# A minibinder against an Enterococcus cecorum BRCT domain-containing protein

The starting design was a 90-residue minibinder modelled with one strand laid alongside a strand of its target, a BRCT domain-containing protein from Enterococcus cecorum. All structures and outcomes here are computed predictions, and none comes from an assay.

Target sequence: MKQKYFVLTGRLNTMKREEAVRFIQEHGGIVQSMVTEKTDYLIVGSFQVNLFNQQHLSRKRKMANKLVEAGCEIHIINEEQLLSWMNDIGTA

Starting binder sequence: MSEREWRRVQKQILKEARKAAKAVLRANGIDTRGARFRWTDQPFGADSPEVPGDPILEVKVRVDRRGKTNIVWVYVNQADIDRVRRMLAQ

The two are predicted to dock like this:
């Protein structure tokens, strides 16, 4: 995680968002509020919407996909992959 | 509201939640044709993330298709409930 840029989107099922953010920051990662050309990882949790006011809560995913198509190296990982990474760090 | 009215409102909320889940998944390139939908609802609680609009109910929609599972959280506020009540009163 050292010196890597992270964006979280969606709801995590196994931990609170602030727990994931704290872990990333404690291991040298930088958590961004939006996807940029500097973003290394987009962590995707469960989708979230309002019943009738369906604003695109997935805008971070759309921006990441657009940047990847334009040649940026952004890795889109799910919660299971994040947990595996966190577990690997914990066993080192 | 009466227990009978609430059951009708809840049933309609779940129908609308299915539509909302389909819409967000399709917006993200996920096909939902032939998917199996399962859902549970619960009061919006202290363990829930911060969500704009002061939700009072959350619906967890599990969407299973071709061995893959997607989870969509659908949030329901009082205005949404009032809208459903108006829909049913037409």

The binder's third strand, from Ile71 to Val76, paired with the target through backbone hydrogen bonds to Phe47, Val49 and Leu51. The binder's first helix covered target Phe47 with Val24, Leu25, Asn28 and Ile30, while its second helix rested against target Leu51 and Phe52. In a more polar region, binder Glu58 and Tyr75 engaged target Arg11, and binder Asp47 formed a salt bridge with target Lys16.

Each design below made one or more replacements in the parent, meaning the best binder up to that point, and was compared with it.

## Design 1: Ala20Asn, Leu25Asp and Ile71Thr

These replacements were predicted to be strongly deleterious. In the parent, Ala20 and Leu25 of the first helix lay against target Gln54 and Phe47 respectively, and strand residue Ile71 touched target Ser46 while its backbone bonded to Phe47. The variant could not be placed reliably on the target. Every replacement made a nonpolar side chain polar, and a charge beside the Phe47 ring was plausibly costly, although the effects could not be separated.

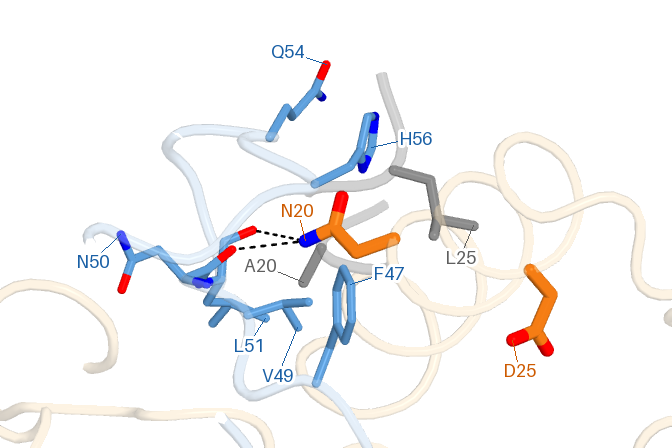
Ala20Asn and Leu25Asp near target Phe47, Val49, Leu51 and Gln54, with old side chains in gray, new ones in orange and target residues in blue. Dashes in these pictures mark polar contacts in a single prediction; the description keeps to bonds found in a majority of the models.

## Design 2: Leu25Tyr and Val74Tyr

With tyrosine at both positions, the binder ranked far lower. Leu25 had contacted target Phe47, and Val74, in the pairing strand, had fitted against target Val49 and Leu51. No dependable model of the complex emerged. The larger rings may have crowded a closely fitted hydrophobic surface, with either or both responsible.

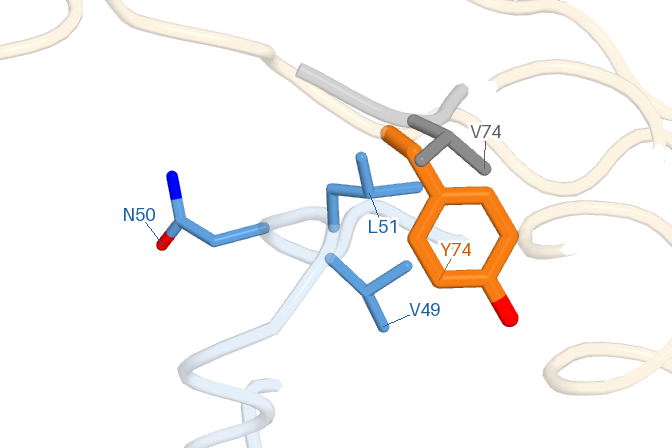
Val74Tyr beside target Val49, Asn50 and Leu51, with the variant laid onto the parent's pose.

## Design 3: Gly45Glu and Pro52Ser

This pair of loop replacements was expected to hurt. Gly45 had made no consistent contact, and Glu45 only grazed target Arg11 and Gln48. Ser52 formed a backbone hydrogen bond to target Asn50, which Pro52 had merely brushed.

Elsewhere, binder Ile13, Phe44 and Asp47 gained contacts with target Leu51, Arg11 and Gln48 respectively. However, Arg11 lost its salt bridge with binder Glu58 and its packing with Pro49 and Trp73. That rearrangement may have cost more than the new contacts supplied.

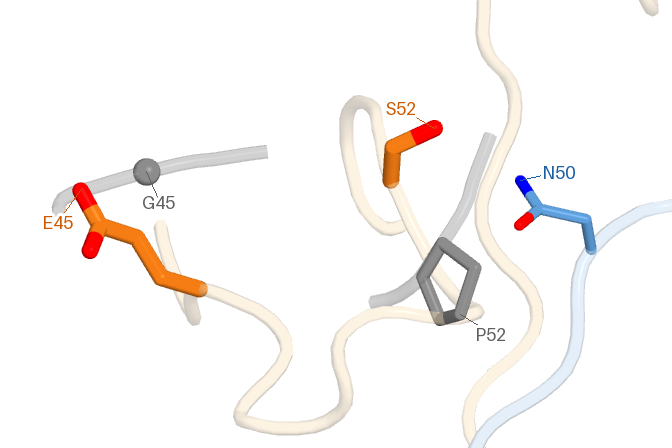
Pro52Ser and Gly45Glu with target Asn50, showing the old binder laid onto the new pose.

## Design 4: Ile13His

On its own, Ile13His ranked far below the parent. Ile13, in the first helix, had only just reached target Leu51, yet histidine left the binding pose uncertain. So light a contact does not explain the size of the effect. One possibility is that the isoleucine supported the binder's own hydrophobic packing, which a polar ring would do less well.

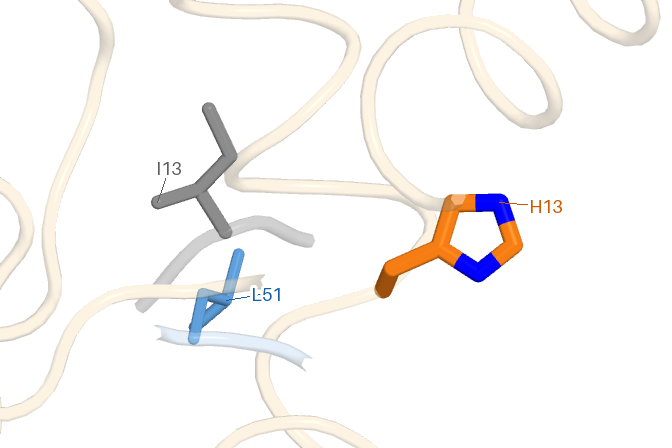
Ile13His near target Leu51, with the variant laid onto the parent's pose.

## Design 5: Glu58Lys and Val76Tyr

Together these replacements were predicted to be deleterious. Glu58, on the binder's second strand, had formed a salt bridge with target Arg11, and lysine put a positive charge beside that arginine instead. Tyr76, on the third strand, still lay against target Leu51 as valine had. Binder Trp73 gained contact with target Gln48, but Pro49 came away from Arg11 and Val74 from target Val49. Charge repulsion was a likely contributor.

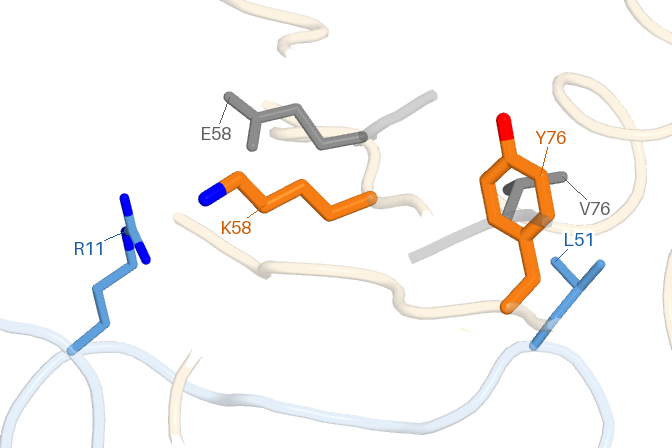
Val76Tyr and Glu58Lys with target Leu51 and Arg11.

## Design 6: Tyr75Glu

The Tyr75Glu design ranked lower. This strand tyrosine had hydrogen-bonded to target Arg11 and Gln48 and packed against Gln48. Glutamate preserved the Gln48 interactions and the backbone pairing, but lost the bond to Arg11 despite its complementary charge. The surrounding contacts of Trp73, Pro49 and Val74 shifted as in Design 5. The shorter side chain probably could not hold a polar group where the tyrosine hydroxyl had been.

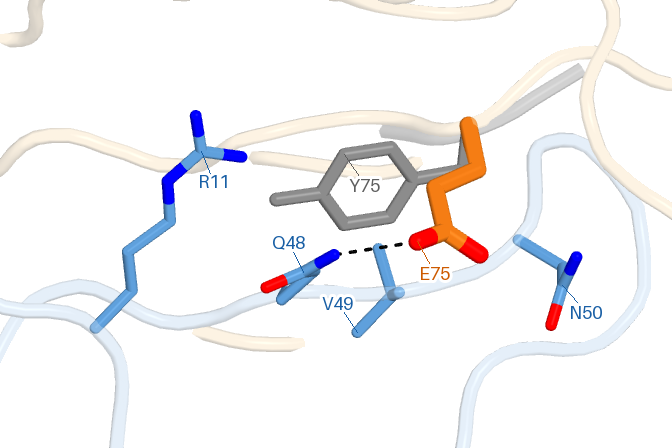
Tyr75Glu among target Arg11, Gln48, Val49 and Asn50.

## Design 7: Glu58Lys

Made alone, Glu58Lys was expected to hurt. The salt bridge with target Arg11 again gave way to neighbouring positive charges. Binder Tyr75 also lost its hydrogen bond to Arg11, although Trp73 picked up target Gln48. The charge reversal was thus sufficient to lower the ranking without Val76Tyr, and it suggested that Glu58 helped position the arginine for Tyr75.

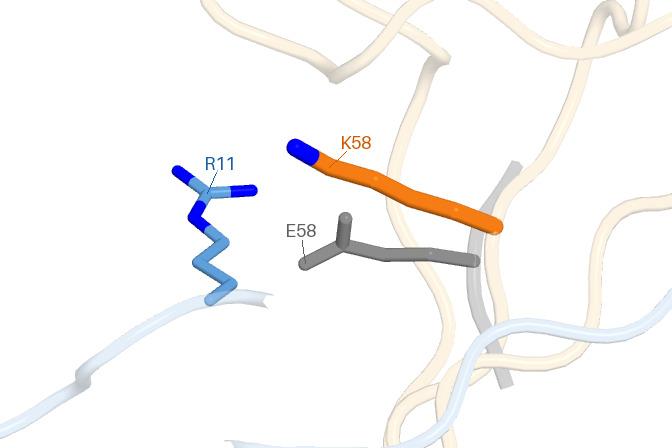
Glu58Lys beside target Arg11.

## Design 8: Pro49Gln and Asp80Leu

A large drop in rank followed these replacements. Loop residue Pro49 had rested on target Arg11, and Asp80 of the second helix on target Leu51 and Phe52. The variant had no trustworthy pose. Leucine might seem well suited to those hydrophobic neighbours, but losing the aspartate or the rigid proline may have disturbed the binder's local structure. The cause remained unresolved.

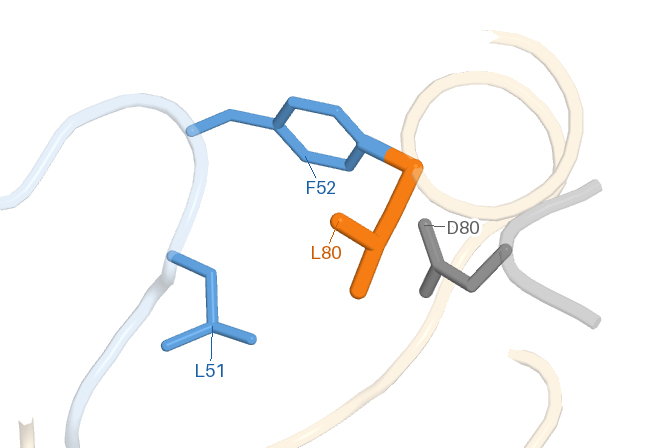
Asp80Leu next to target Leu51 and Phe52.

## Design 9: Ala23Ser, Asp47Val and Val72Phe

This combination ranked below the parent. Ala23, in the first helix, had been in marginal contact with target Gln54, loop residue Asp47 had paired with target Lys16, and strand residue Val72 had touched target Phe47. The new complex was too uncertain for its contacts to be read. Valine could not form the salt bridge, and phenylalanine may have been too bulky beside Phe47, but neither effect was isolated.

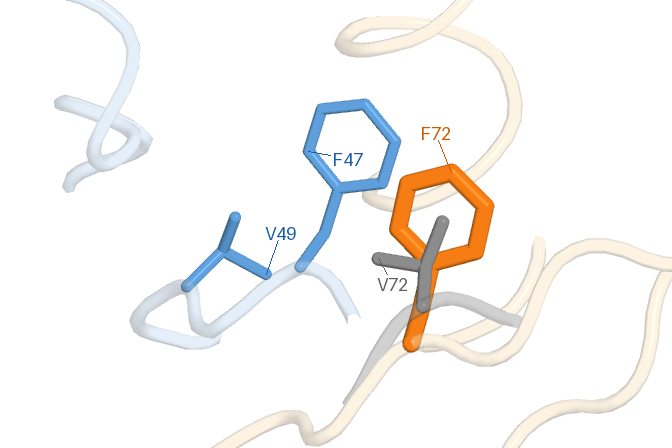
Val72Phe near target Phe47 and Val49.

## Design 10: Asp41Leu, Gly45Glu and Ala46Gln

These replacements were predicted to be beneficial, and the design became the parent. Position 41, on the first strand, and position 45, in the following loop, had no persistent target contact before or after. Gln46 reached target Arg11 and packed against it, which the short alanine had not done, while binder Pro49 left that arginine. Binder Ile71 traded its backbone bond with target Phe47 for one with Ser46.

The new Arg11 contact was a plausible source of the gain, though changes in the binder's own conformation could also have contributed.

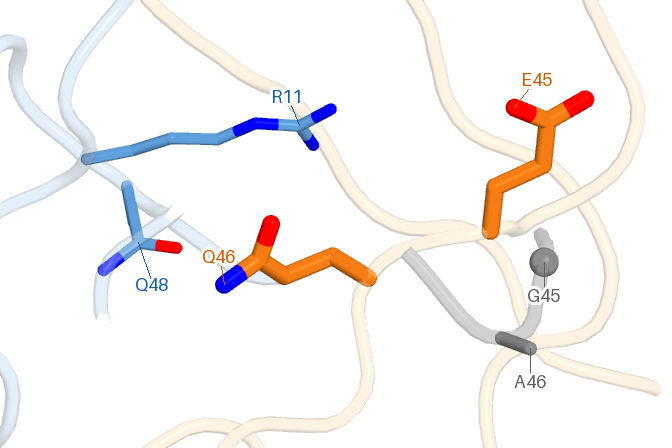
Ala46Gln and Gly45Glu near target Arg11 and Gln48, with the old binder laid onto the new pose.

## Design 11: Glu50Gln, Ile71Leu and Arg83Leu

Against the new parent, this set was expected to hurt. In that parent, loop residue Glu50 formed a salt bridge with target Lys60, whereas uncharged Gln50 found no lasting partner. Leu71 kept isoleucine's contact with target Asn13 but lost Ser46, and its backbone bonded to Phe47 instead. Leu83, in the second helix, lay on target Phe52 as arginine had. The lost charge pair and the altered strand contacts were both possible causes.

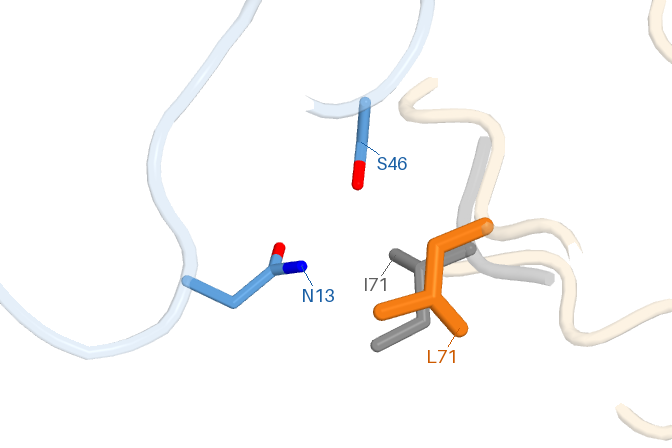
Ile71Leu with target Asn13 and Ser46.

## Design 12: Pro52Ser

Pro52Ser ranked higher and was carried forward. In this background, proline and serine both made a backbone hydrogen bond to target Asn50, so the gains lay elsewhere. Binder Glu50 hydrogen-bonded to target Thr9, Pro49 packed against target Arg17, and Asn28 bonded to the backbone of target His56.

Removing the proline's constraint may have let the loop settle more closely. Pro52Ser and Gly45Glu had ranked lower together in Design 3, so their effect apparently depended on the accompanying Leu41, Gln46 or both.

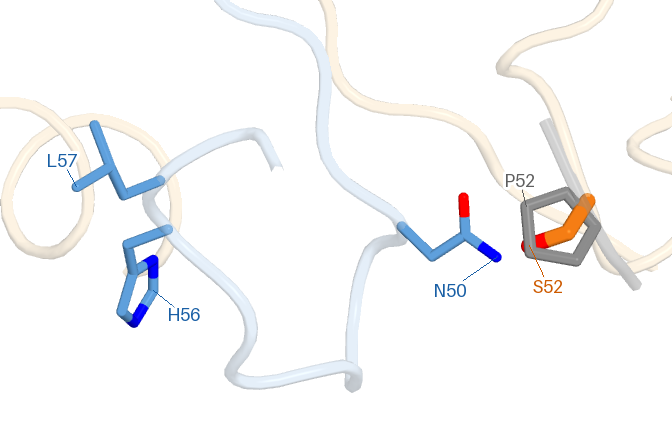
Pro52Ser with target Asn50, His56 and Leu57.

## Design 13: Glu50Thr and Ser52Asn

The prediction for these loop replacements was deleterious. Glu50 had hydrogen-bonded to target Thr9, Gln48 and the backbone of Gly10, besides pairing with Lys60. The short, uncharged threonine kept none of this. Asn52 lost the backbone bond to target Asn50, and binder Pro49 withdrew from Arg17. As in Design 11, the result was consistent with a need for glutamate at position 50, though other replacements were present both times.

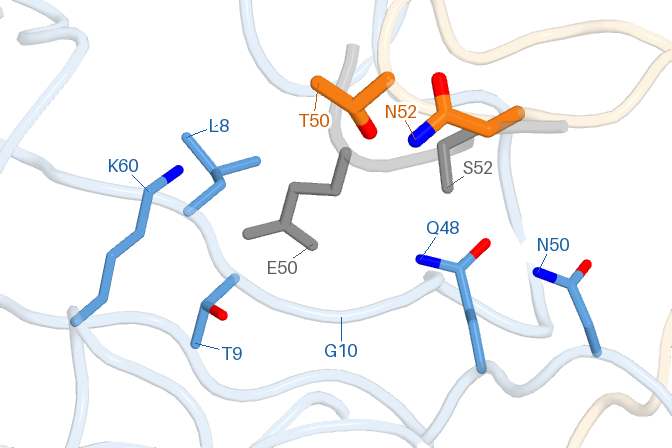
Glu50Thr and Ser52Asn near target Thr9, Gly10, Gln48, Asn50 and Lys60.

## Design 14: Tyr75Phe

Tyr75Phe was predicted to be strongly deleterious. Phenylalanine retained the packing on target Gln48 and the backbone bonds to Val49 and Leu51, but lost the hydrogen bonds to Arg11 and Gln48. Only a hydroxyl had been removed, which pointed to that group as important. The milder drop with glutamate, which kept the Gln48 bond, fitted this reading, although it came from a different parent.

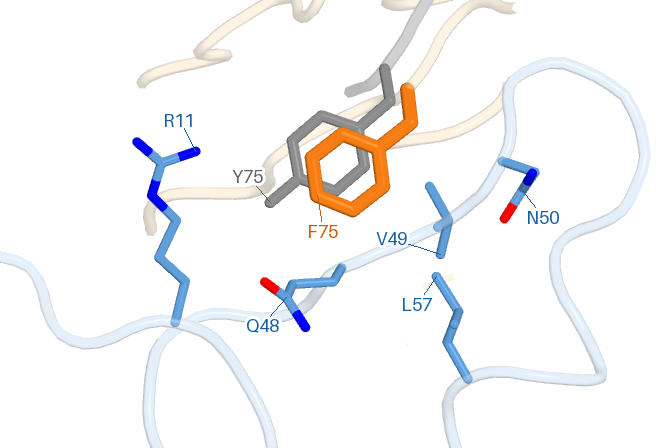
Tyr75Phe among target Arg11, Gln48, Val49, Asn50 and Leu57.

## Design 15: Glu45Tyr and Pro55Asn

This pair of loop replacements was expected to help, and the design became the parent. Glu45 had scarcely reached target Lys16, whereas Tyr45 packed against it, as an aromatic ring can along a lysine's hydrocarbon chain. Asn55 lightly touched target Asn50, where proline had made no regular contact.

Binder Asp47 gained packing on target Arg11 as Gln46 lost it, and Ala27 and Asn28 came away from target His56. The tyrosine contact may have outweighed those losses, but greater loop freedom at position 55 could also have mattered.

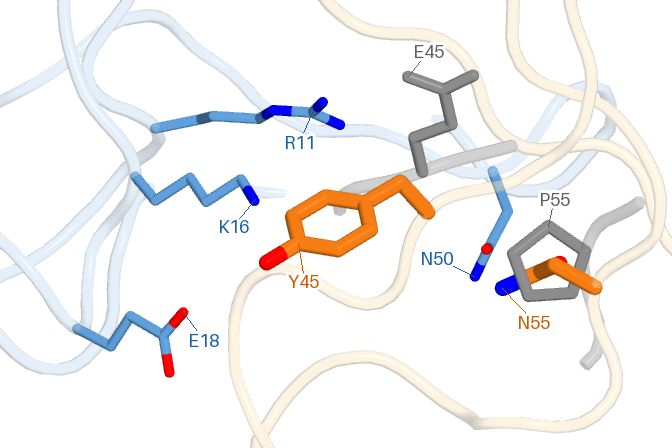
Glu45Tyr and Pro55Asn with target Arg11, Lys16, Glu18 and Asn50.

## Design 16: Val24Ile, Leu25Asn and Asp47Ser

The binder carrying these replacements ranked lower. In the first helix, Ile24 preserved valine's contacts with target Phe47 and Val49, but Asn25 only skimmed the Phe47 ring that leucine had covered. Asp47 had packed against target Arg11 and Arg17 and hydrogen-bonded to the Arg17 backbone, and Ser47 made no stable contact. Either the thinner hydrophobic cover or the lost loop anchor could account for the decline.

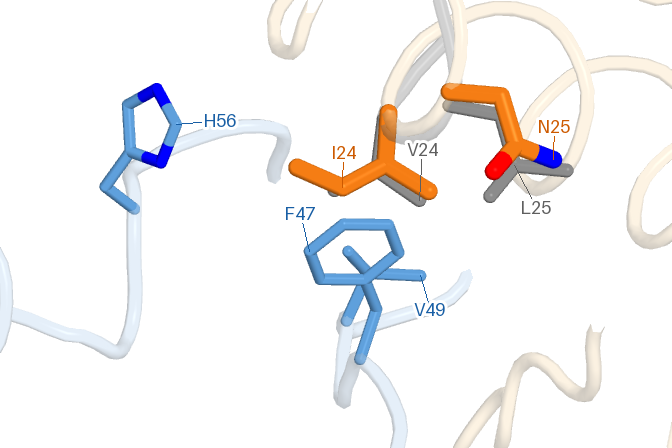
Val24Ile and Leu25Asn near target Phe47, Val49 and His56.

## The final design

Design 15 was the best overall, ranking far higher than the start with a confidently predicted interface. It differed from the start by Asp41Leu, Gly45Tyr, Ala46Gln, Pro52Ser and Pro55Asn, all in or just before one loop.

Final binder sequence: MSEREWRRVQKQILKEARKAAKAVLRANGIDTRGARFRWTLQPFYQDSPEVSGDNILEVKVRVDRRGKTNIVWVYVNQADIDRVRRMLAQ

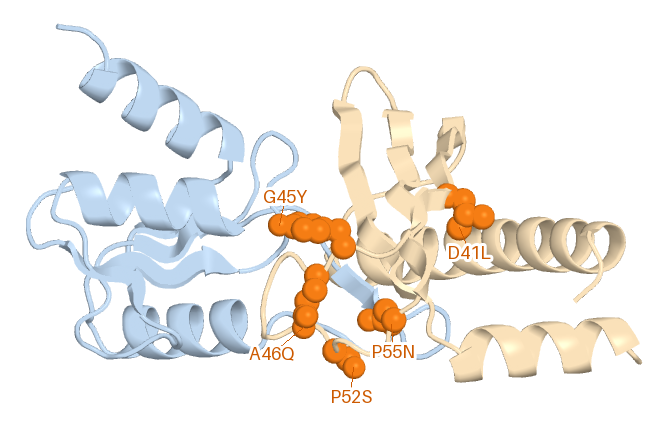
The whole final complex, with the target in pale blue, the binder in pale orange and side chains that differ from the start as orange spheres.

## What the target wants from a binder

The predictions favored a binder strand paired with the target's Phe47 to Leu51 segment, with compact nonpolar side chains such as Val24, Leu25, Val72, Val74, Val76 and Val84 covering target Phe47, Val49, Leu51 and Phe52. Designs with polar replacements at position 25 or aromatic rings at 72, 74 or 76 ranked lower, always alongside other changes. Histidine in place of Ile13 was strongly disfavored even alone.

The clearest preferences were around target Arg11, where the models favored Glu58 for its negative charge and Tyr75 for a hydroxyl that also reached Gln48. Lysine at 58 and phenylalanine or glutamate at 75 were changes to avoid. Less directly, the predictions supported keeping binder Glu50 near target Lys60 and binder Asp47 against Arg11 and Arg17. The predicted gains came from retuning the loop around these acidic residues, with serine at 52 in a suitable background and possibly an aromatic ring at 45 against target Lys16.